Engineer: The target is a transcriptional repressor from Actinomycetota.

Target sequence: MRRPDELTRAFRAQGLKITPQRQLLFTLLHDNETHPTAEALYTVAHAQMPGISRRTVYQTLTDLVSMGELSSLAVGGGATRFDPNTAAHHHALCDECGALLDIYVDDLQFRAQGLEGFAASGATIVFNGRCATCVPNDLPNNPVINNKEHQQ

Starting binder: GEEEVLKAISEKKLKRFKRYLKRNKEKVKELLKNPEDFFKRFPVSMLGLNSKEFKELIKEIDSKEALEIIKKIIKNSLKEIDKQ

A model of the two together, with the target as the first chain:
């Protein structure tokens, strides 16, 4: 996602309306590592601007996704999550808490049955498991063990 | 109030949340100093709140008040961890 001031200029250069509400949403999304839902974004924006509507939030998210400034993620069967990180990457989903981690893969090779005649332009992978937070770090006798609960 | 937010959080989710605070204590203390960094870096999902749960919370209390109560719960939990 471009910087909020760059996005503001880009909107104006395209003849698109820019509002204080949209500028706030750009600021809240830029470099956001939490993969927020629309409702989490609305809650924080509304606390700062009580006049902001859910419609404005959802429309701005839709616009940013359509412009390629934001990715929408339908992972874990919950509400859609939004990712301002537009670099090529994948995700790890914690099955316990729903935490979503950016995963960078340098060399991904696999074979897939059923791609014959399909002109694939890419793939997106979600790793499922437990994050370090959901694995207890409560075995003081083994300091080299990672924080995975099932390894304890 | 704070008790209403705590009632919205299951005991299992609260245990996970406290575990996160223990492992990330200094990072979280720094995040609480800057509200923008807090939203961008603190995983509110660790409290087990999703869009549905946030909607129910907003109906009961103001959005600004709800966020301040969440921060107060974090600060109190960090104080407990520091005493241990």

Analyst: None of these binders has been made or tested; all structures and binding effects are predictions.

Engineer: Binder Lys40, in helix 3, hydrogen-bonds to the backbone of target Thr27 and His30, lies against Leu28 and Asn32, and pairs backbones with Glu33. Would you keep Lys40Gln or drop it?

Analyst: Drop it; predicted binding suffers. No reliable pose emerges, but the shorter, uncharged glutamine may suit those backbone carbonyls less well.

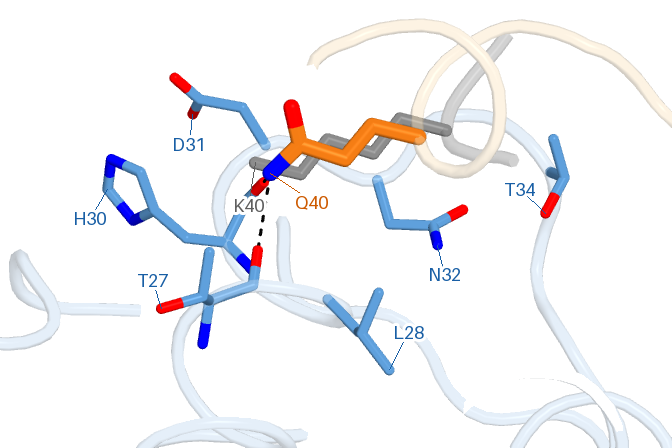
Lys40Gln near target Thr27, Leu28 and His30, with the old side chain gray, the new one orange and target residues blue. The close-ups each come from a single predicted structure, whose polar contacts are dashed; only those that persist from model to model count as bonds in the text.

Engineer: Binder Lys12, in helix 2, forms a salt bridge with target Glu96. Does Lys12Val improve binding?

Analyst: No, it is a predicted regression, and the binder's placement becomes uncertain. Valine cannot form the charge pair, which probably explains the loss.

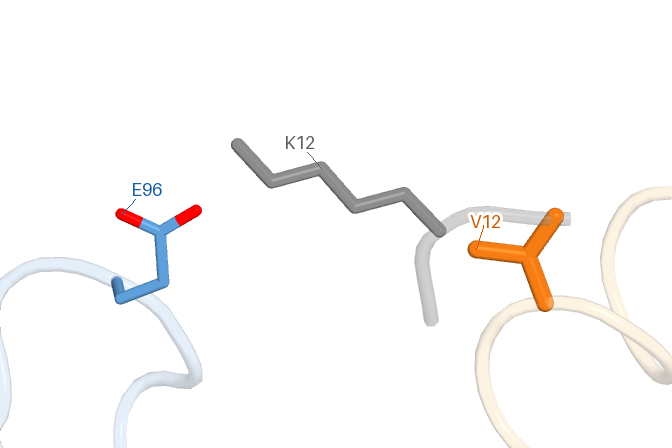
Lys12Val beside target Glu96.

Engineer: Binder Tyr20, also in helix 2, rests on target Thr133. Is Tyr20Asn beneficial, detrimental or neutral?

Analyst: Detrimental, by prediction. There is no dependable pose to inspect, though a small polar amide may be unable to replace the ring's packing.

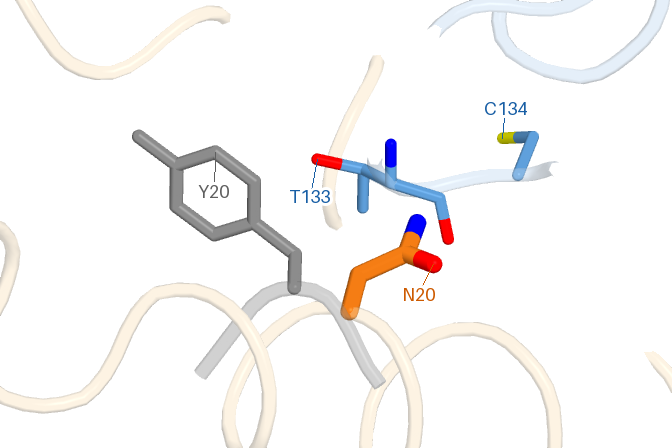
Tyr20Asn near target Thr133 and Cys134.

Engineer: In helix 5, binder Leu67 sits against target Thr43 and Val44. Does binding rise after Leu67Ala?

Analyst: No, it is predicted to fall, with no convincing docked arrangement. Alanine is probably too short to cover this patch of the target helix.

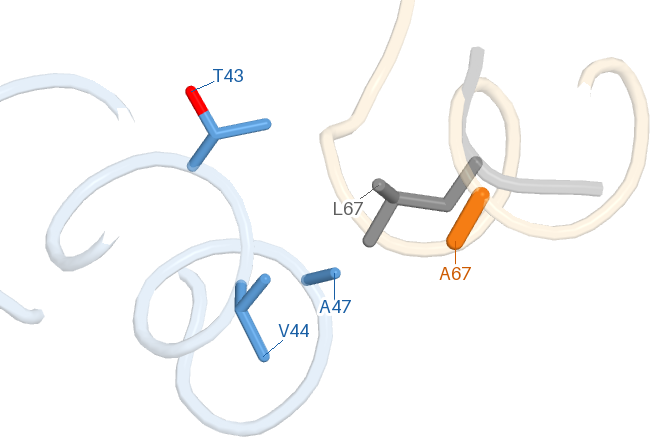
Leu67Ala laid onto the earlier pose, near target Thr43, Val44 and Ala47.

Engineer: Binder Phe39, in helix 3, nestles among target Leu28, Pro36, Ala40, Leu41 and Val44. Is Phe39Tyr deleterious?

Analyst: Yes, it is predicted to be deleterious. The pose is uncertain, but this nonpolar pocket likely offers the added hydroxyl little room or compensation for shedding water.

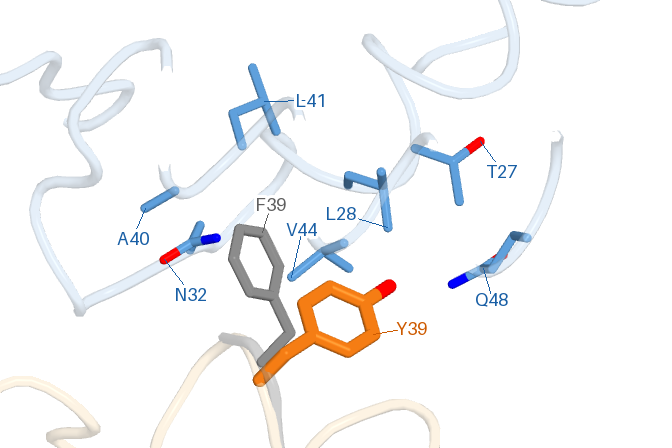
Phe39Tyr among target Leu28, Ala40, Leu41 and Val44.

Engineer: Binder Lys55, in helix 4, lies against target Glu39. How does Lys55Gln compare with the baseline, still the starting design?

Analyst: It is predicted to bind better and becomes the baseline. Glutamine only grazes target Thr37 and Glu39, and binder Phe54 loses contact with target Thr43, so the contacts do not explain the gain.

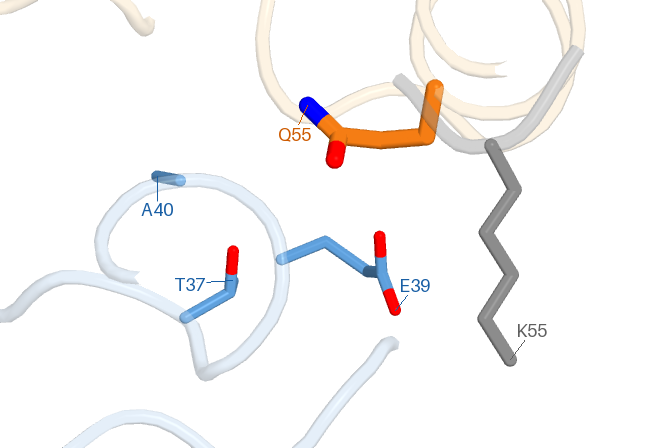
Lys55Gln near target Thr37 and Glu39, with the old binder laid onto the new pose.

Engineer: Next come Arg16Ile, Lys40Gln and Ser45Asn together. Binder Arg16, in helix 2, contacts target Cys97 and Cys134; binder Lys40 has its original contacts; and Ser45, in a binder loop, brushes target Cys97, Gly98 and Ala99. Keep or drop?

Analyst: Either way; predicted binding hardly shifts, so the baseline stays. Ile16 retains both cysteine contacts, while Asn45 hydrogen-bonds to the target's Cys97 backbone and meets Gly98. Gln40 loses target His30 and Asn32, and binder Phe39 loses part of its pocket, but binder Tyr20, Arg23 and Phe54 gain contacts. Gains may offset the cost Lys40Gln shows alone.

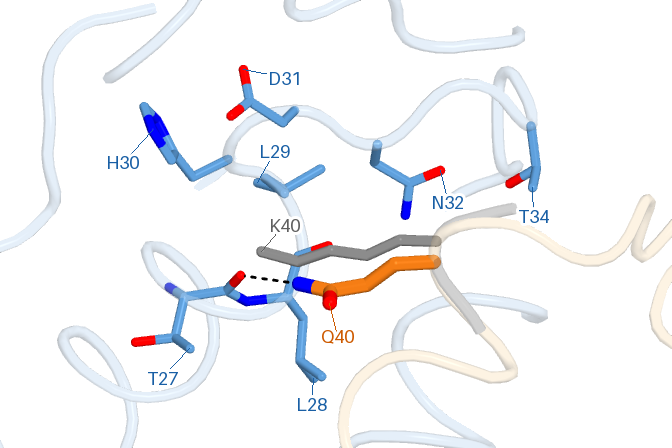
Lys40Gln near target Thr27, Leu28, His30 and Asn32.

Engineer: Binder Arg41 in helix 3 touches target Glu33, the binder's loop residue Met46 lies on target Cys97 and Thr133, and binder Ile58 in helix 4 grazes target Thr43. Is combining Arg41Lys, Met46Phe and Ile58His an improvement?

Analyst: No, a predicted regression. Lys41 keeps its contact, Phe46 trades target Thr133 for Ala99, and His58 hydrogen-bonds to target Thr43. A rigid ring may fit less well than flexible methionine, but no single mutation can be blamed.

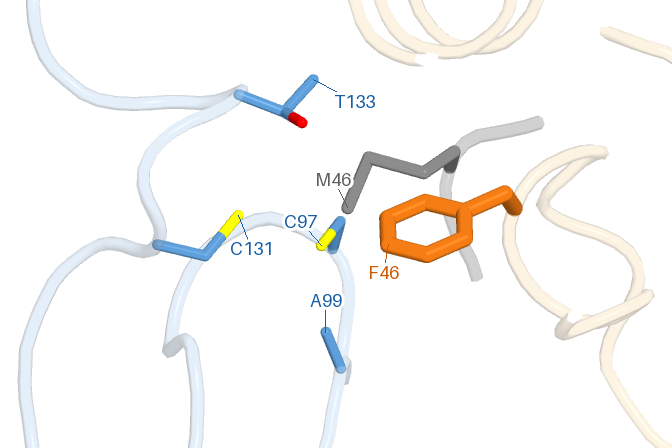
Met46Phe near target Cys97, Ala99 and Thr133.

Engineer: Binder Ala66, in helix 5, makes no consistent target contact. Which label fits Ala66Leu: beneficial, detrimental or neutral?

Analyst: Beneficial in the prediction, so it joins the baseline. Leucine only skims target Thr43, but binder Asn50, Lys52 and Gln55 gain contacts with target Ala79, Gly78 and Thr37, respectively. The benefit may be indirect, through how the binder's helices settle together.

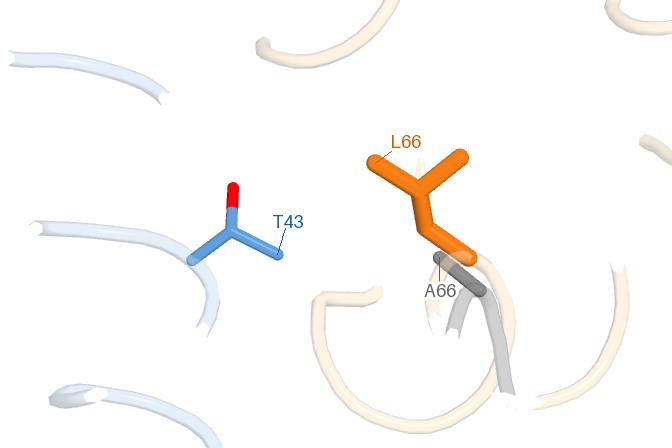
Ala66Leu beside target Thr43.

Engineer: Binder Lys40 still bonds to the target backbone at Thr27, His30 and Glu33. Does binding rise with Lys40Tyr?

Analyst: No, predicted binding falls sharply, and no trustworthy pose remains. A bulky ring probably cannot follow lysine's slender path to the carbonyls, and it lacks the positive charge.

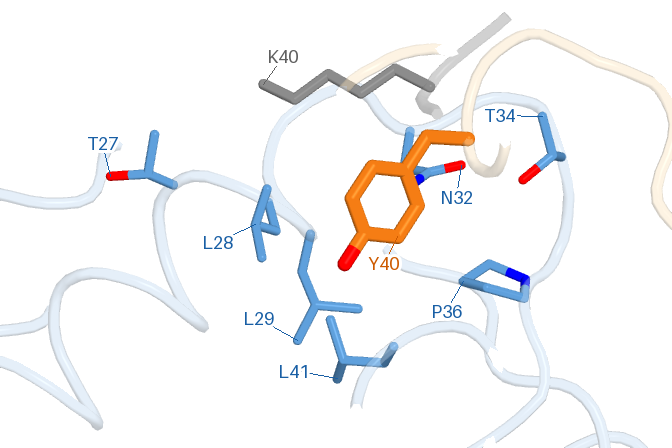
Lys40Tyr laid onto the earlier pose, near target Thr27, Leu28 and Asn32.

Engineer: Binder Glu36, in helix 3, brushes target Thr27. The binder's loop residue Asn50 touches target Thr37 and pairs backbones with Ala79, while binder Lys52, in helix 4, meets target Gly78. Are Glu36Leu, Asn50Gln and Lys52Tyr together deleterious?

Analyst: No, they are predicted to be advantageous, and all three enter the baseline. Leu36 rests against target Leu28. Gln50 keeps the backbone pairing and adds a hydrogen bond to the target's Cys97 backbone. Tyr52 covers target Gly78 and Ala79, bonding to the Gly78 backbone. Added nonpolar contact and longer reach may both help, though this variant cannot separate them.

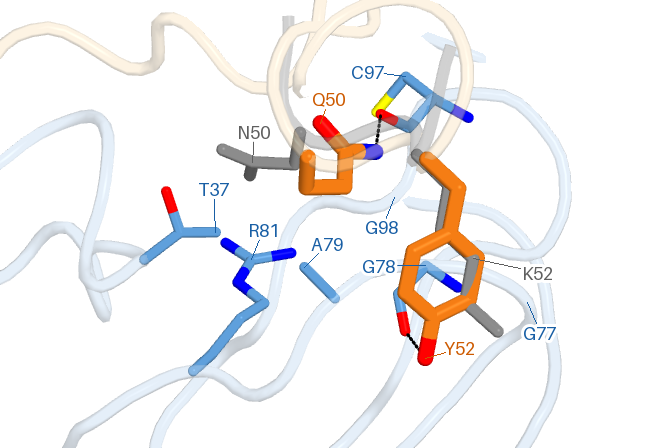
Asn50Gln and Lys52Tyr near target Gly78, Ala79 and Cys97.

Engineer: Binder Lys59, in helix 4, lies against target Glu39. Following Lys59Tyr, how does binding compare with the baseline?

Analyst: It is predicted to be far worse. Tyrosine contacts target Arg54 instead, binder Gln50 loses its bond to target Cys97, and binder Tyr52 lets go of target Gly78. Removing a positive charge beside the glutamate while adding bulk may unsettle this whole region.

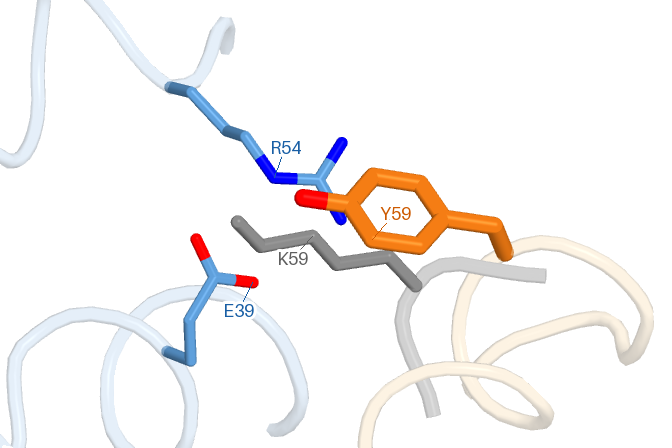
Lys59Tyr with target Glu39 and Arg54.

Engineer: Binder Gln50 bonds to the backbones of target Ala79 and Cys97. Would you keep Gln50Asp?

Analyst: Drop it; predicted binding suffers. Aspartate gains a salt bridge with target Arg81 but loses both backbone bonds, and binder Tyr52 loses its bond to target Gly78. The charge pair apparently does not repay those losses.

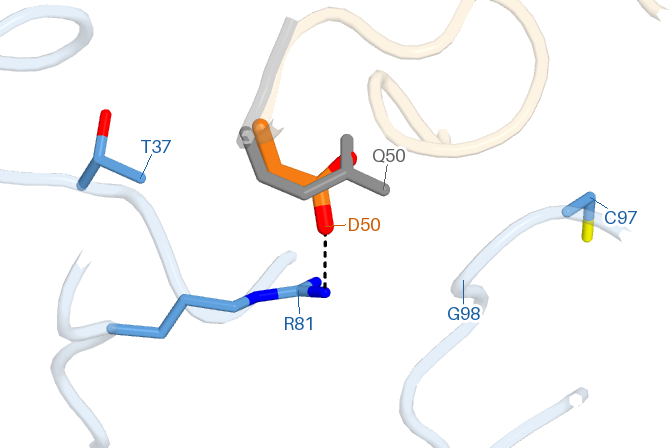
Gln50Asp near target Thr37, Arg81 and Cys97.

Engineer: Binder Tyr52 covers target Gly78 and Ala79 and hydrogen-bonds to the former. Is the reversal, Tyr52Lys, an improvement?

Analyst: No; predicted binding is about the same, and the baseline keeps tyrosine. Lysine merely brushes target Gly77, suggesting that the ring is dispensable and the earlier gain owes more to Glu36Leu, Asn50Gln or both.

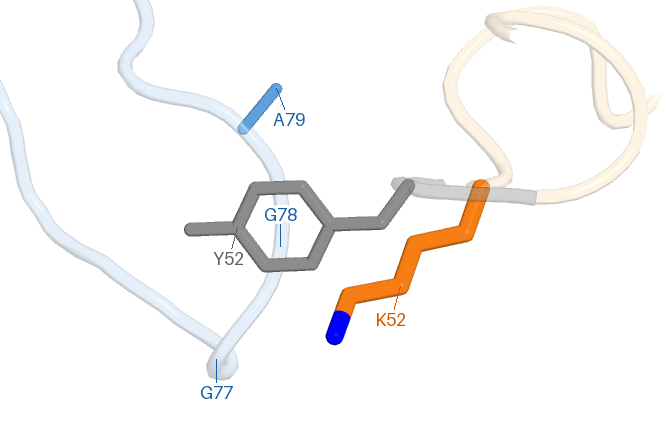
Tyr52Lys beside target Gly77, Gly78 and Ala79.

Engineer: Binder Arg19, in helix 2, bonds to the target's Thr133 backbone, and binder Gln50 bridges target Ala79 and Cys97. Binder Ser63, in helix 5, touches target Thr43, His46 and Ala47, hydrogen-bonding to His46. How would you label Arg19Tyr, Gln50Glu and Ser63His together?

Analyst: Strongly detrimental, by prediction. Tyr19 touches target Thr133 without the hydrogen bond, and Glu50 rests on target Thr37 without either backbone bond. His63 keeps the bond to target His46 and trades Ala47 for Tyr42. Binder Arg23, Tyr52 and Gln55 also lose hydrogen bonds. That depleted network is a plausible cause, though each mutation's share is unknown.

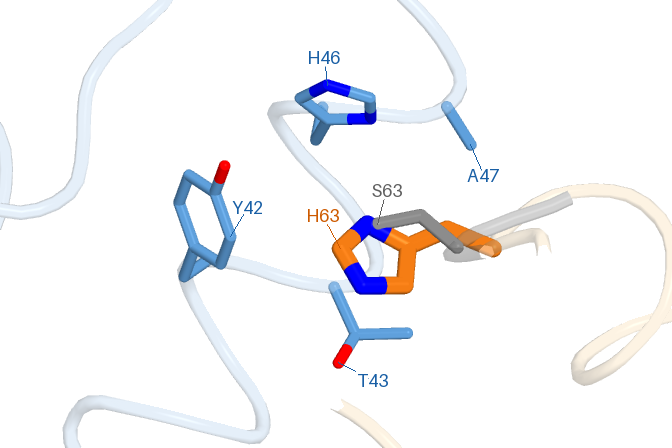
Ser63His near target Tyr42, Thr43, His46 and Ala47.

Engineer: Binder Phe39 still fills the pocket of target Leu28, Pro36, Ala40, Leu41 and Val44. Does binding rise after Phe39Ile?

Analyst: No, it is expected to fall. Isoleucine reaches only target Leu28 and Val44, and binder Leu36 loses its contact with target Leu28. Being nonpolar seems insufficient without the ring's size and shape.

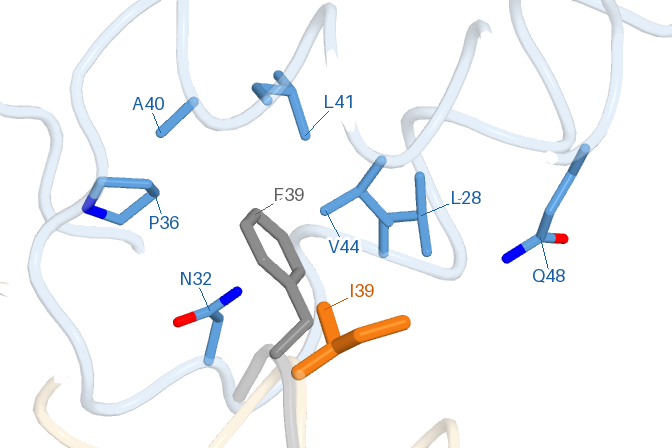
Phe39Ile among target Leu28, Pro36, Ala40, Leu41 and Val44.

Engineer: Which design is best overall?

Analyst: The baseline carrying Glu36Leu, Asn50Gln, Lys52Tyr, Lys55Gln and Ala66Leu. It is predicted to bind far better than the start, with a confidently modelled interface.

Final binder: GEEEVLKAISEKKLKRFKRYLKRNKEKVKELLKNPLDFFKRFPVSMLGLQSYEFQELIKEIDSKELLEIIKKIIKNSLKEIDKQ

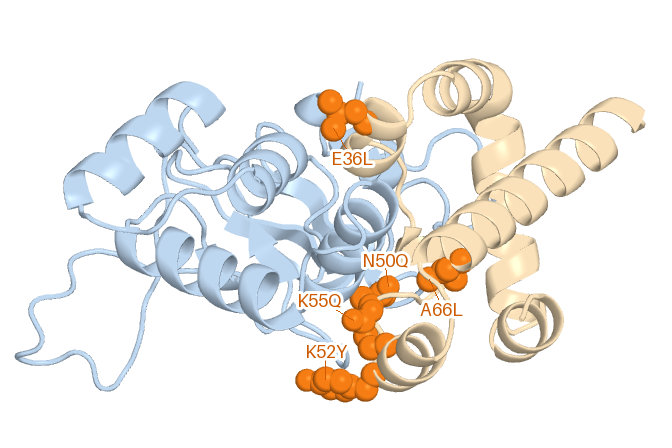
The final complex, with the target pale blue, the binder pale orange and side chains that differ from the start as orange spheres.

Engineer: What does this target want from a binder?

Analyst: The predictions favor closely fitted nonpolar groups: binder Phe39 in the pocket around target Leu28 and Val44, and binder Leu67 over target Thr43 and Val44. They favor lysines at binder position 40, reaching target backbone carbonyls, and at 12 and 59, beside target Glu96 and Glu39. Neutral Gln50 on the binder appears suited to linking the target's Ala79 and Cys97 backbones, though it shares credit with binder Leu36. Binder Gln55 and Leu66 help for less clear reasons, Tyr20 is preferred to asparagine, and position 52 accepts tyrosine or lysine.

On the binder, the predictions argue against tyrosine at 39, 40 or 59, smaller side chains at 39 or 67, losing the charge at 12, and an acidic residue at 50, even one that gains a salt bridge.